# Side-chain replacements in an antibody Fv modelled against a EutN/CcmL protein

The N-terminal methionine of the target, a EutN/CcmL family microcompartment protein from Photobacterium sanguinicancri, lay between the two chains of the starting Fv. All structures and binding outcomes below were computed, and none was measured.

Target: MILATVTGRVVATQKSDELRGFNLLLVTALGDDLEPVKDRTYVAVDCVGAGVNDHVLVEEYFALHKQEYKAMSIVGIVEKIHQGR

Starting Fv: VH: DVQLQESGPSLVKPSQTLSLTCSVTGDSITGDAWSWIRKFPGNRLEYMGYVITKRYTYYNPSLKSRISITRDTSKNQYYLDLNSVTTEDTATYYCANGSLEYWGQGTLVTVSA VL: DIVLTQSPATLSVTPGNSVSLSCRASQSVKMLLHWYQQKSHESPRLLIKAANERNSGIPSRFSGSGSGTDFTLSINSVETEDFGMYFCQQLFGGRPTFGGGTKLEIK

Computed backbone of the complex, before any changes:
Amino acid sequence: MILATVTGRVVATQKSDELRGFNLLLVTALGDDLEPVKDRTYVAVDCVGAGVNDHVLVEEYFALHKQEYKAMSIVGIVEKIHQGR
Amino acid sequence: DVQLQESGPSLVKPSQTLSLTCSVTGDSITGDAWSWIRKFPGNRLEYMGYVITKRYTYYNPSLKSRISITRDTSKNQYYLDLNSVTTEDTATYYCANGSLEYWGQGTLVTVSA
Amino acid sequence: DIVLTQSPATLSVTPGNSVSLSCRASQSVKMLLHWYQQKSHESPRLLIKAANERNSGIPSRFSGSGSGTDFTLSINSVETEDFGMYFCQQLFGGRPTFGGGTKLEIK
């Protein structure tokens, strides 16, 4: 389970049938400094109603059945992040 | 091949602080959330809380402000502190990663005068 | 908090028979429901993640189904090593809780 930020939405004029009915967001992992980690952006199924710039909890549960797509799942929205004390 | 092992006292007196260590080998603790779970007599499990590498913590509301979960990345360890224990805190304590795929073997802690 | 209610509390079965264990959530957890086995004097073992995804190394006689509030763990042709406790656990909202457990015992 990792901490990430929502950096975008999946916006497409067409979706495959495998993606229908899923709310998909782009999430970028946060490092220990709370900064986005370069090249660690994933497609995630939004289970919780997250929005762009939310801090989120993301887990490797693949909610897409019978798919060649492997998407992570947003399992929570983080309302507070404690600084390093 | 991640391995977790609990360590600490097996007997704690009421009103004291229960302090446990989880030692993690086979991977760095900076890449996951790290959990404490306990099993009471009678086979009931309770999720106590977790710490994430970004200093985000979650604590079960039933434990209120009695619980603290911290980590030390230089030792690859994380810790449980449970304050003001009573006999009702007697349980087997497990450490586990955030997905609860990797578990320690558990340590029985008895709270008794 | 999301309460998980497991039923039955105890299930007696002759090896070779099939069983189903129920877990009901007090509100929807979507697919974020996991199943664990715990045998006497052992740590819990993850069986099923996200309602229906078998964990690596779990025999195919174990399967999970359901979504939302009603979930089932099925064991086809129970073997002697399957006896023990079974727990469901949810992760919805990053606030995990466990069910009360079902004891699977030999008839």
């Amino acid at each position: 389970m990792i901490l990430a930020t929502v950096t975008g939405r999946v916006v497409a004029t067409q979706k495959s049938d495998e993606l229908r009915g899923f709310n998909l967001l782009l999430v970028t992992a946060l490092g220990d400094d709370l900064e986005p980690v370069k090249d660690r952006t994933y497609v995630a199924v939004d289970c919780v109603g997250a929005g762009v710039n939310d801090h989120v909890l993301v887990e490797e549960y693949f909610a897409l059945h019978k798919q060649e797509y492997k998407a992570m799942s947003i399992v929570g929205i983080v309302e507070k992040i404690h600084q390093g004390r | 091949d991640v391995q977790l092992q609990e360590s600490g006292p097996s007997l704690v007196k009421p009103s004291q602080t229960l302090s446990l260590t989880c030692s993690v080998t086979g991977d760095s603790i900076t890449g996951d959330a790290w959990s404490w779970i306990r099993k009471f007599p009678g086979n009931r499990l309770e999720y106590m809380g977790y710490v994430i590498t970004k200093r985000y913590t979650y604590y079960n509301p039933s434990l209120k402000s009695r619980i603290s979960i911290t980590r030390d990345t230089s030792k690859n360890q994380y810790y449980l502190d449970l304050n003001s224990v009573t006999t009702e805190d007697t349980a087997t304590y497990y450490c586990a990663n955030g997905s609860l795929e990797y578990w320690g073997q558990g340590t029985l802690v008895t709270v008794s005068a | 908090d999301i309460v998980l209610t497991q039923s039955p509390a105890t299930l007696s079965v002759t090896p070779g028979n099939s069983v189903s264990l129920s877990c009901r959530a007090s509100q929807s957890v979507k697919m974020l429901l996991h199943w664990y086995q715990q045998k006497s004097h052992e740590s819990p073992r993850l069986l099923i993640k996200a309602a229906n995804e078998r964990n690596s190394g779990i025999p195919s006689r174990f399967s999970g189904s359901g979504s939302g509030t009603d979930f089932t763990l099925s064991i086809n042709s129970v073997e002697t090593e399957d006896f023990g406790m079974y727990f469901c656990q949810q992760l919805f909202g990053g606030r995990p809780t466990f069910g009360g457990g079902t004891k699977l015992e030999i008839k």

Numbering is sequential along each chain. Binder residues are marked VH or VL, and unmarked residues belong to the target. Each step was compared with the incumbent, the best design up to that point.

Step 1. With lysine in place of VH Arg55, aspartate in place of VH Tyr56, glutamine in place of VL Leu32 and phenylalanine in place of VL Leu91, the Fv was predicted to bind far less readily. No reliable pose emerged. VH Tyr56 had covered Leu57 and Val78, and VL Leu32 had covered Cys47 and Val75. Polar side chains probably suited these nonpolar patches poorly, although no replacement was tested alone.

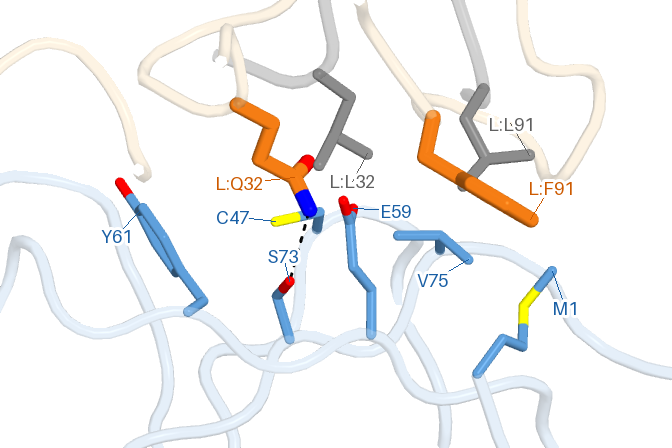
Glutamine at VL 32 and phenylalanine at VL 91 near Met1, Cys47 and Val75, with old side chains gray, new ones orange and target residues blue. In every panel, a dashed line is a polar contact in that particular model; a bond that most other predictions lack is treated as absent in the text.

Step 2. According to the prediction, a variant with leucine in place of VH Lys54, isoleucine in place of VH Arg55, phenylalanine in place of VH Gly98 and aspartate in place of VL Asn52 bound worse than the incumbent. VH Ile55 settled against Leu34, Ile81 and His82, and VH Phe98 against Met1 and Glu59. However, hydrogen bonds from VH 54 to the Asp32 backbone and from VL 52 to His65 disappeared, and VL Lys49 approached the like-charged Lys70. These costs may have outweighed the added packing.

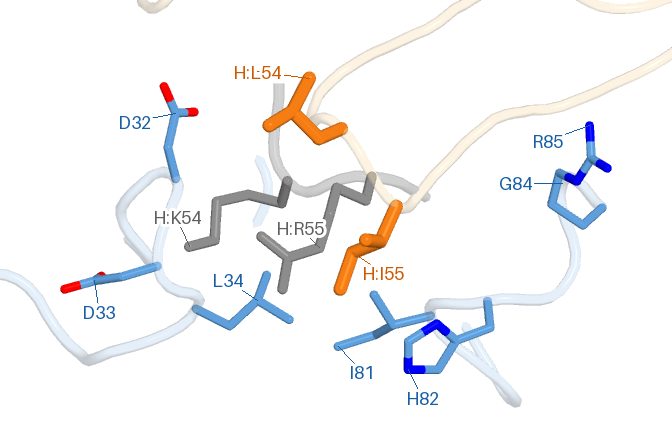
Isoleucine at VH 55 and leucine at VH 54 near Asp32, Leu34, Ile81 and His82.

Step 3. Once tyrosine stood in place of VH Asp32, isoleucine in place of VH Thr53, threonine in place of VH Lys54 and leucine in place of VL Met31, predicted binding was about the same. Backbone hydrogen bonds to Met1 and Asp32 gave way to packing of VH Tyr32 on Ile2 and VH Ile53 on Asp32, perhaps an even trade. VL Leu31 only grazed Phe22. The starting design remained the incumbent.

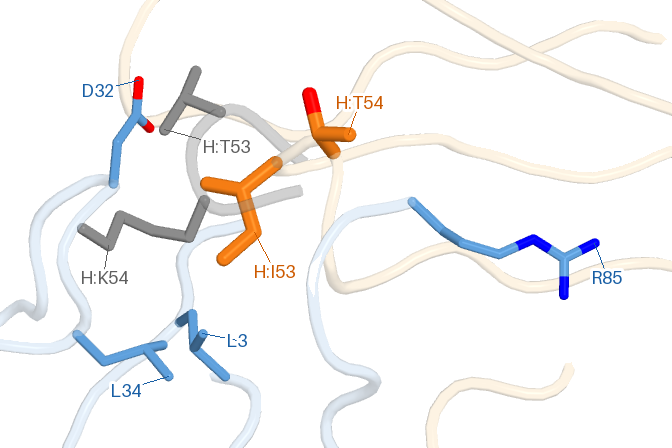
Threonine at VH 54 and isoleucine at VH 53 near Asp32, Leu34 and Arg85, with the old binder laid onto the new pose.

Step 4. With tyrosine in place of VL Met31, the Fv was predicted to bind more readily. The methionine, in CDR-L1, had merely brushed His65. The tyrosine lay against Val45, Cys47, Phe62 and Ser73 and hydrogen-bonded to Ser73, while VH Arg55 gained packing on Ile81. A ring with a hydroxyl apparently suited this largely nonpolar patch and its serine. The variant became the incumbent.

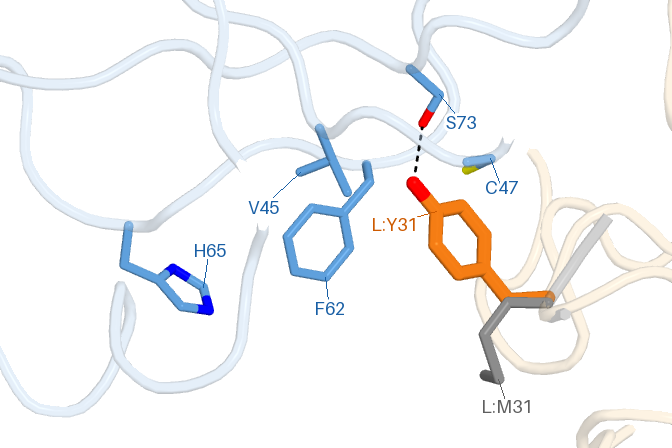
Tyrosine at VL 31 with Val45, Cys47, Phe62, His65 and Ser73.

Step 5. A variant with lysine in place of VH Arg55, glutamine in place of VL Glu53, phenylalanine in place of VL Leu91 and tryptophan in place of VL Phe92 was predicted to bind better than the incumbent. In CDR-L3, VL Trp92 kept the packing on Val48 and added a hydrogen bond to the Cys47 backbone, which phenylalanine's ring cannot donate. VL Phe91 retained Met1 and Val75, and VH Ile52 gained Ile2 and Leu3. VH Lys55 gave up the arginine's hold on Ile81 and His82, and VL Gln53 made little contact.

All four replacements were carried forward, with none separately credited. Two had also appeared in step 1, which suggested that VH Asp56 or VL Gln32 had caused that loss.

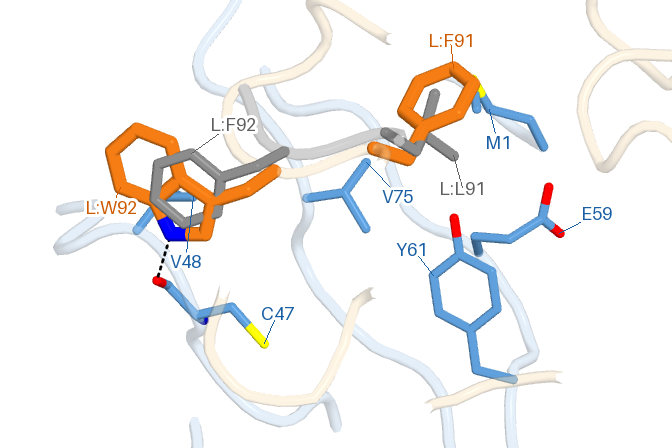
Phenylalanine at VL 91 and tryptophan at VL 92 near Met1, Cys47, Val48 and Val75.

Step 6. Once isoleucine stood in place of VH Gly98, leucine in place of VL Tyr31, and tyrosine in place of both VL Gly94 and VL Arg95, the predicted interaction was severely undermined. No pose could be assigned with confidence. The replacements removed the ring that bonded to Ser73, the glycine that paired with the Val75 backbone, and the arginine that bonded to the backbones of Ile81 and Gly84. Any of these could have mattered.

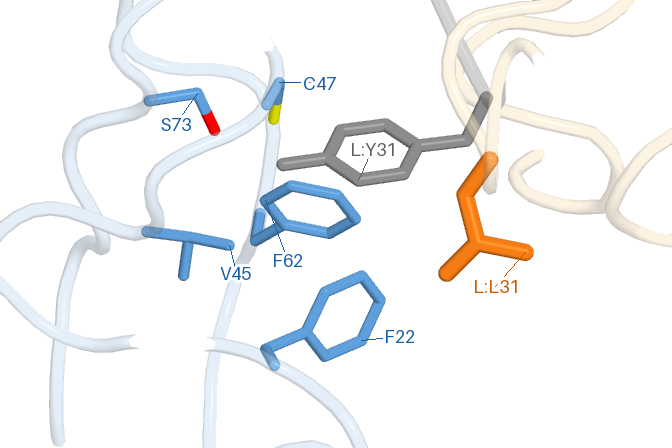
Leucine at VL 31 with Phe22, Val45, Cys47, Phe62 and Ser73.

Step 7. With valine in place of VH Thr57, the Fv was predicted to bind much as before, and the incumbent stood. This CDR-H2 position hydrogen-bonded to His82 through its own backbone, which valine did equally, so the threonine hydroxyl seemed dispensable.

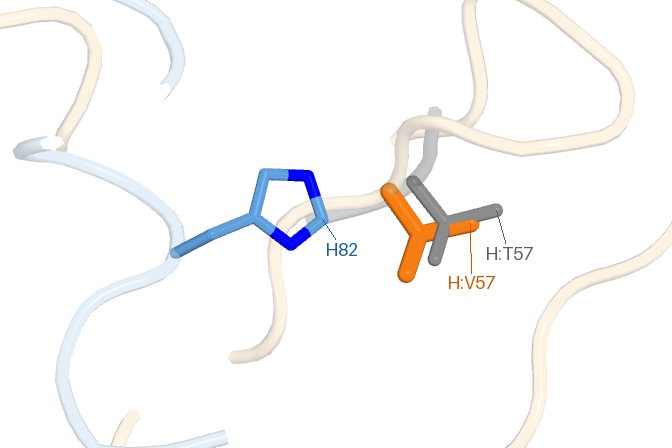
Valine at VH 57 beside His82.

Step 8. According to the prediction, serine in place of VH Thr30 made no real difference, and it was not kept. The serine, in CDR-H1, hydrogen-bonded to Asp32, which the threonine had only skimmed. Loss of packing between VL Ala50 and Phe62 may have offset the new bond.

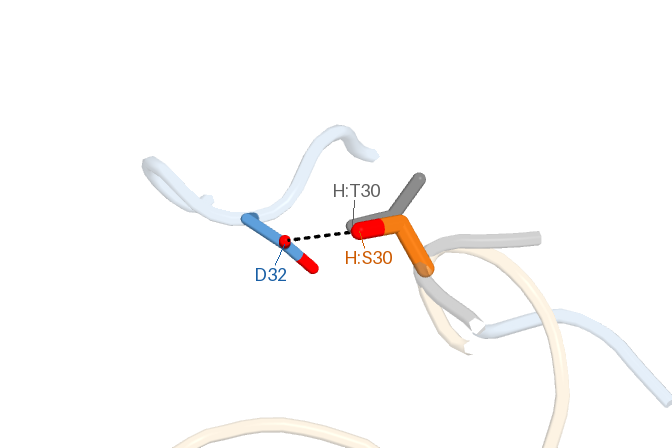
Serine at VH 30 beside Asp32.

Step 9. Once arginine stood in place of VH Tyr58, the modelled interaction was weakened. The tyrosine had rested on Ile81, whereas the arginine made only glancing contact with Leu57 and Ile77. Nearby, VH Ile52 lost Ile2 and VH Tyr56 lost Leu34. A flexible, charged side chain was probably a poor cover for this aliphatic surface.

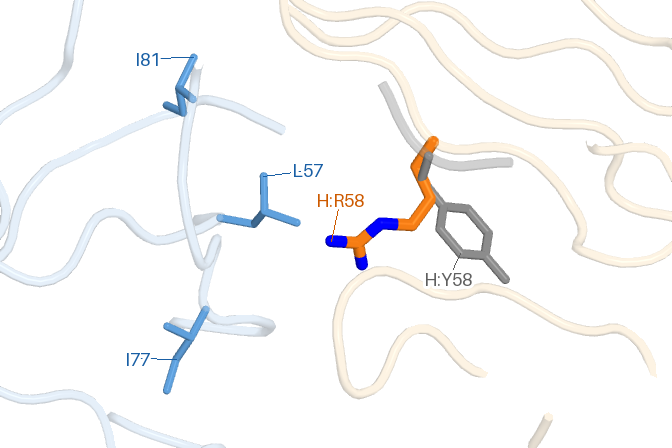
Arginine at VH 58 near Leu57, Ile77 and Ile81.

Step 10. With threonine in place of both VH Asp32 and VH Ser99, valine in place of VH Tyr56 and tyrosine in place of VL Leu32, the Fv was predicted to bind far less readily. VH Val56 kept Leu3 and Val78 but lost Leu34, His82 and a hydrogen bond to His55. VH Thr32 lost the bond to Met1, and VL Tyr32 left Val75. New hydrogen bonds, including VL Tyr32 to Ser73 and VH Thr99 to Tyr61, apparently did not compensate. As in step 1, VH 56 and VL 32 changed together, leaving their separate roles unresolved.

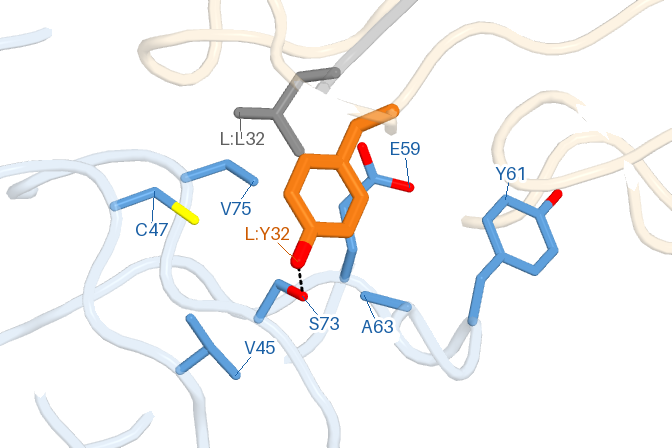
Tyrosine at VL 32 near Cys47, Ala63, Ser73 and Val75.

Step 11. According to the prediction, the variant with arginine in place of VH Ile52 bound far worse than the incumbent. It yielded no dependable pose. The isoleucine, in CDR-H2, had nestled against Met1, Ile2 and Leu3, a hydrophobic stretch that probably could not accommodate a long, charged side chain.

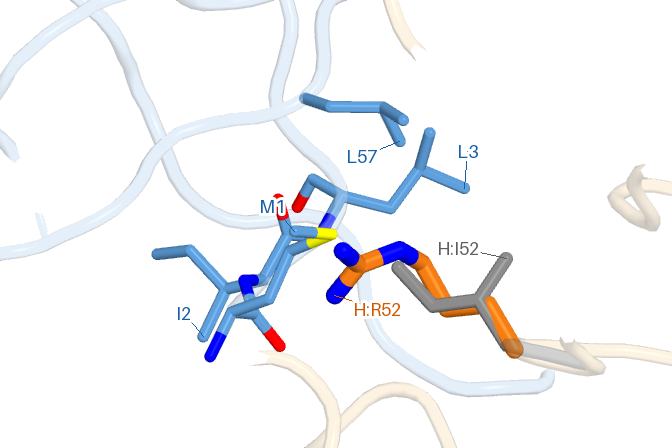
Arginine at VH 52 near Met1, Ile2, Leu3 and Leu57, with the variant laid onto the earlier design's pose.

Step 12. Once arginine stood in place of VL Lys49, the predicted interaction was essentially preserved, and the incumbent was retained. Both side chains lay against Tyr61 from this framework position, consistent with their similar reach and charge.

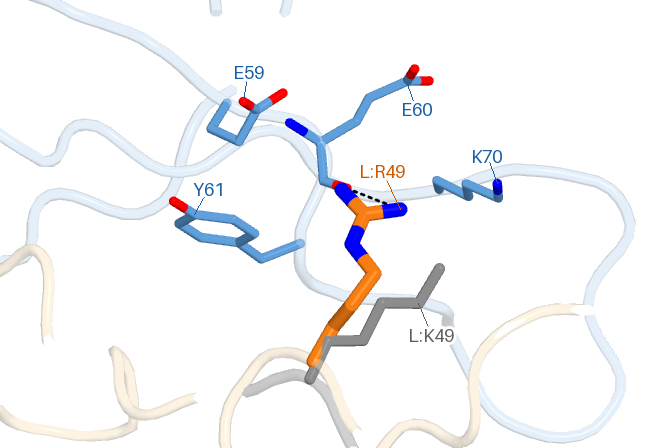
Arginine at VL 49 near Glu59, Glu60, Tyr61 and Lys70.

Step 13. With leucine in place of VL Gly94, the Fv was predicted to bind far less readily. The leucine reached Leu57, Gly76, Val78 and Ile81, but the backbone hydrogen bond to Val75 was lost. So were the bond from VH Ala33 to Met1 and the packing of VH Tyr58 on Ile81. A side chain here probably kept CDR-L3 from lying close to the target strand, which could also have contributed in step 6.

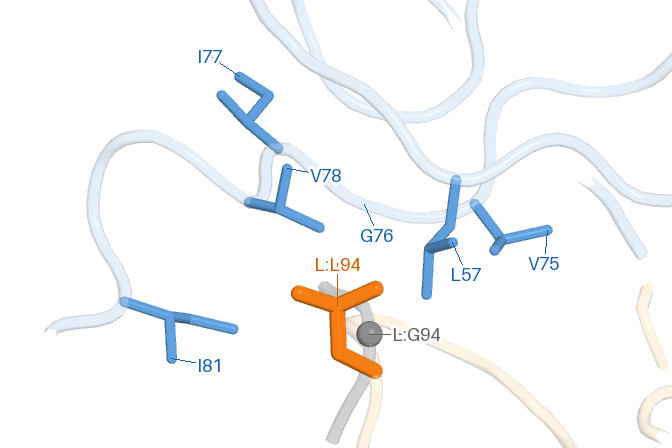
Leucine at VL 94 among Leu57, Val75, Gly76, Val78 and Ile81.

Step 14. The variant with phenylalanine in place of VL Lys30 was computed to bind about as well as the incumbent and was not adopted. The ring packed against Cys47, which the lysine had scarcely reached, but this contact seemed too peripheral to matter.

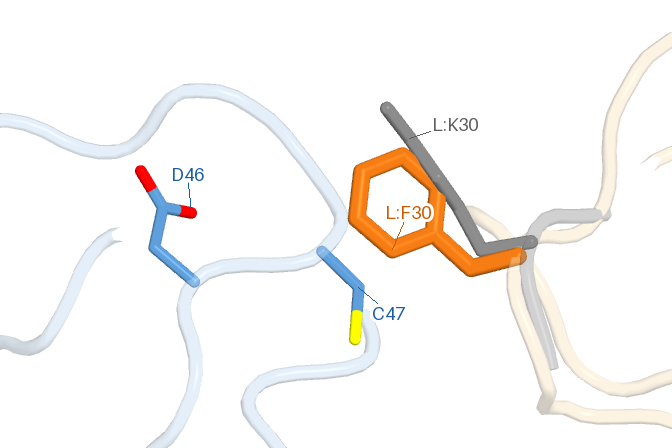
Phenylalanine at VL 30 beside Asp46 and Cys47.

Step 15. Once aspartate stood in place of VH Gly31, glutamine in place of VH Tyr50, valine in place of VL Tyr31 and glutamate in place of VL Gly94, the predicted interaction was greatly weakened. No credible pose was found. The rings covering Leu57 and the Phe62 patch were gone, and VL 94 again carried a side chain. The last change fitted the pattern of step 13, though it was not isolated here.

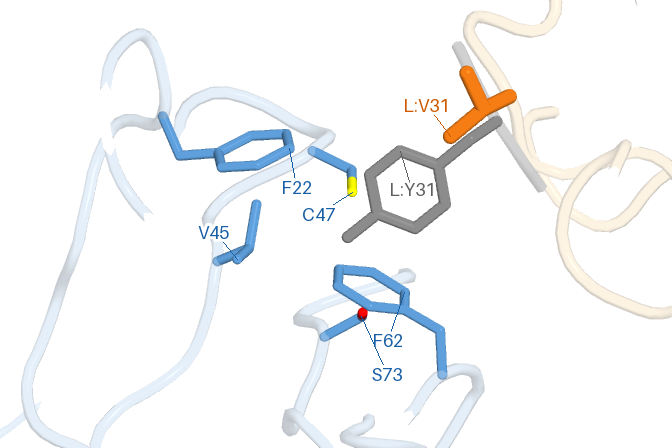
Valine at VL 31 near Phe22, Val45, Cys47, Phe62 and Ser73, with the variant laid onto the earlier design's pose.

The best design overall came from step 5 and carried VH Lys55 with VL Tyr31, Gln53, Phe91 and Trp92. It had a confidently modelled interface and was predicted to bind far better than the starting Fv.

Final Fv: VH: DVQLQESGPSLVKPSQTLSLTCSVTGDSITGDAWSWIRKFPGNRLEYMGYVITKKYTYYNPSLKSRISITRDTSKNQYYLDLNSVTTEDTATYYCANGSLEYWGQGTLVTVSA VL: DIVLTQSPATLSVTPGNSVSLSCRASQSVKYLLHWYQQKSHESPRLLIKAANQRNSGIPSRFSGSGSGTDFTLSINSVETEDFGMYFCQQFWGGRPTFGGGTKLEIK

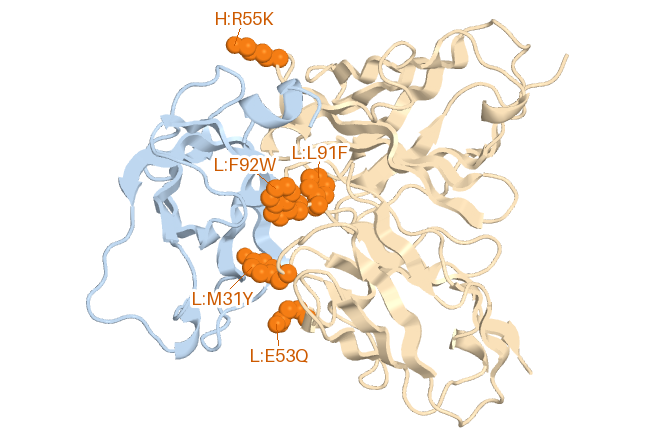
The final complex, with the target pale blue, the binder pale orange and side chains differing from the start as orange spheres.

The predictions favored nonpolar cover anchored by backbone hydrogen bonds. Single replacements gave the clearest support for tyrosine at VL 31 against Phe62 and Ser73, glycine at VL 94 beside Val75, isoleucine at VH 52 on the N-terminal residues, and tyrosine at VH 58 on Ile81. Grouped replacements suggested keeping tyrosine at VH 56, leucine at VL 32, and aromatic residues at VL 91 and 92. VH 30, VH 57, VL 30 and VL 49 tolerated the replacements tried without gain. The predictions disfavored charged side chains on the hydrophobic patches, and extra packing bought at the cost of backbone pairing with Val75.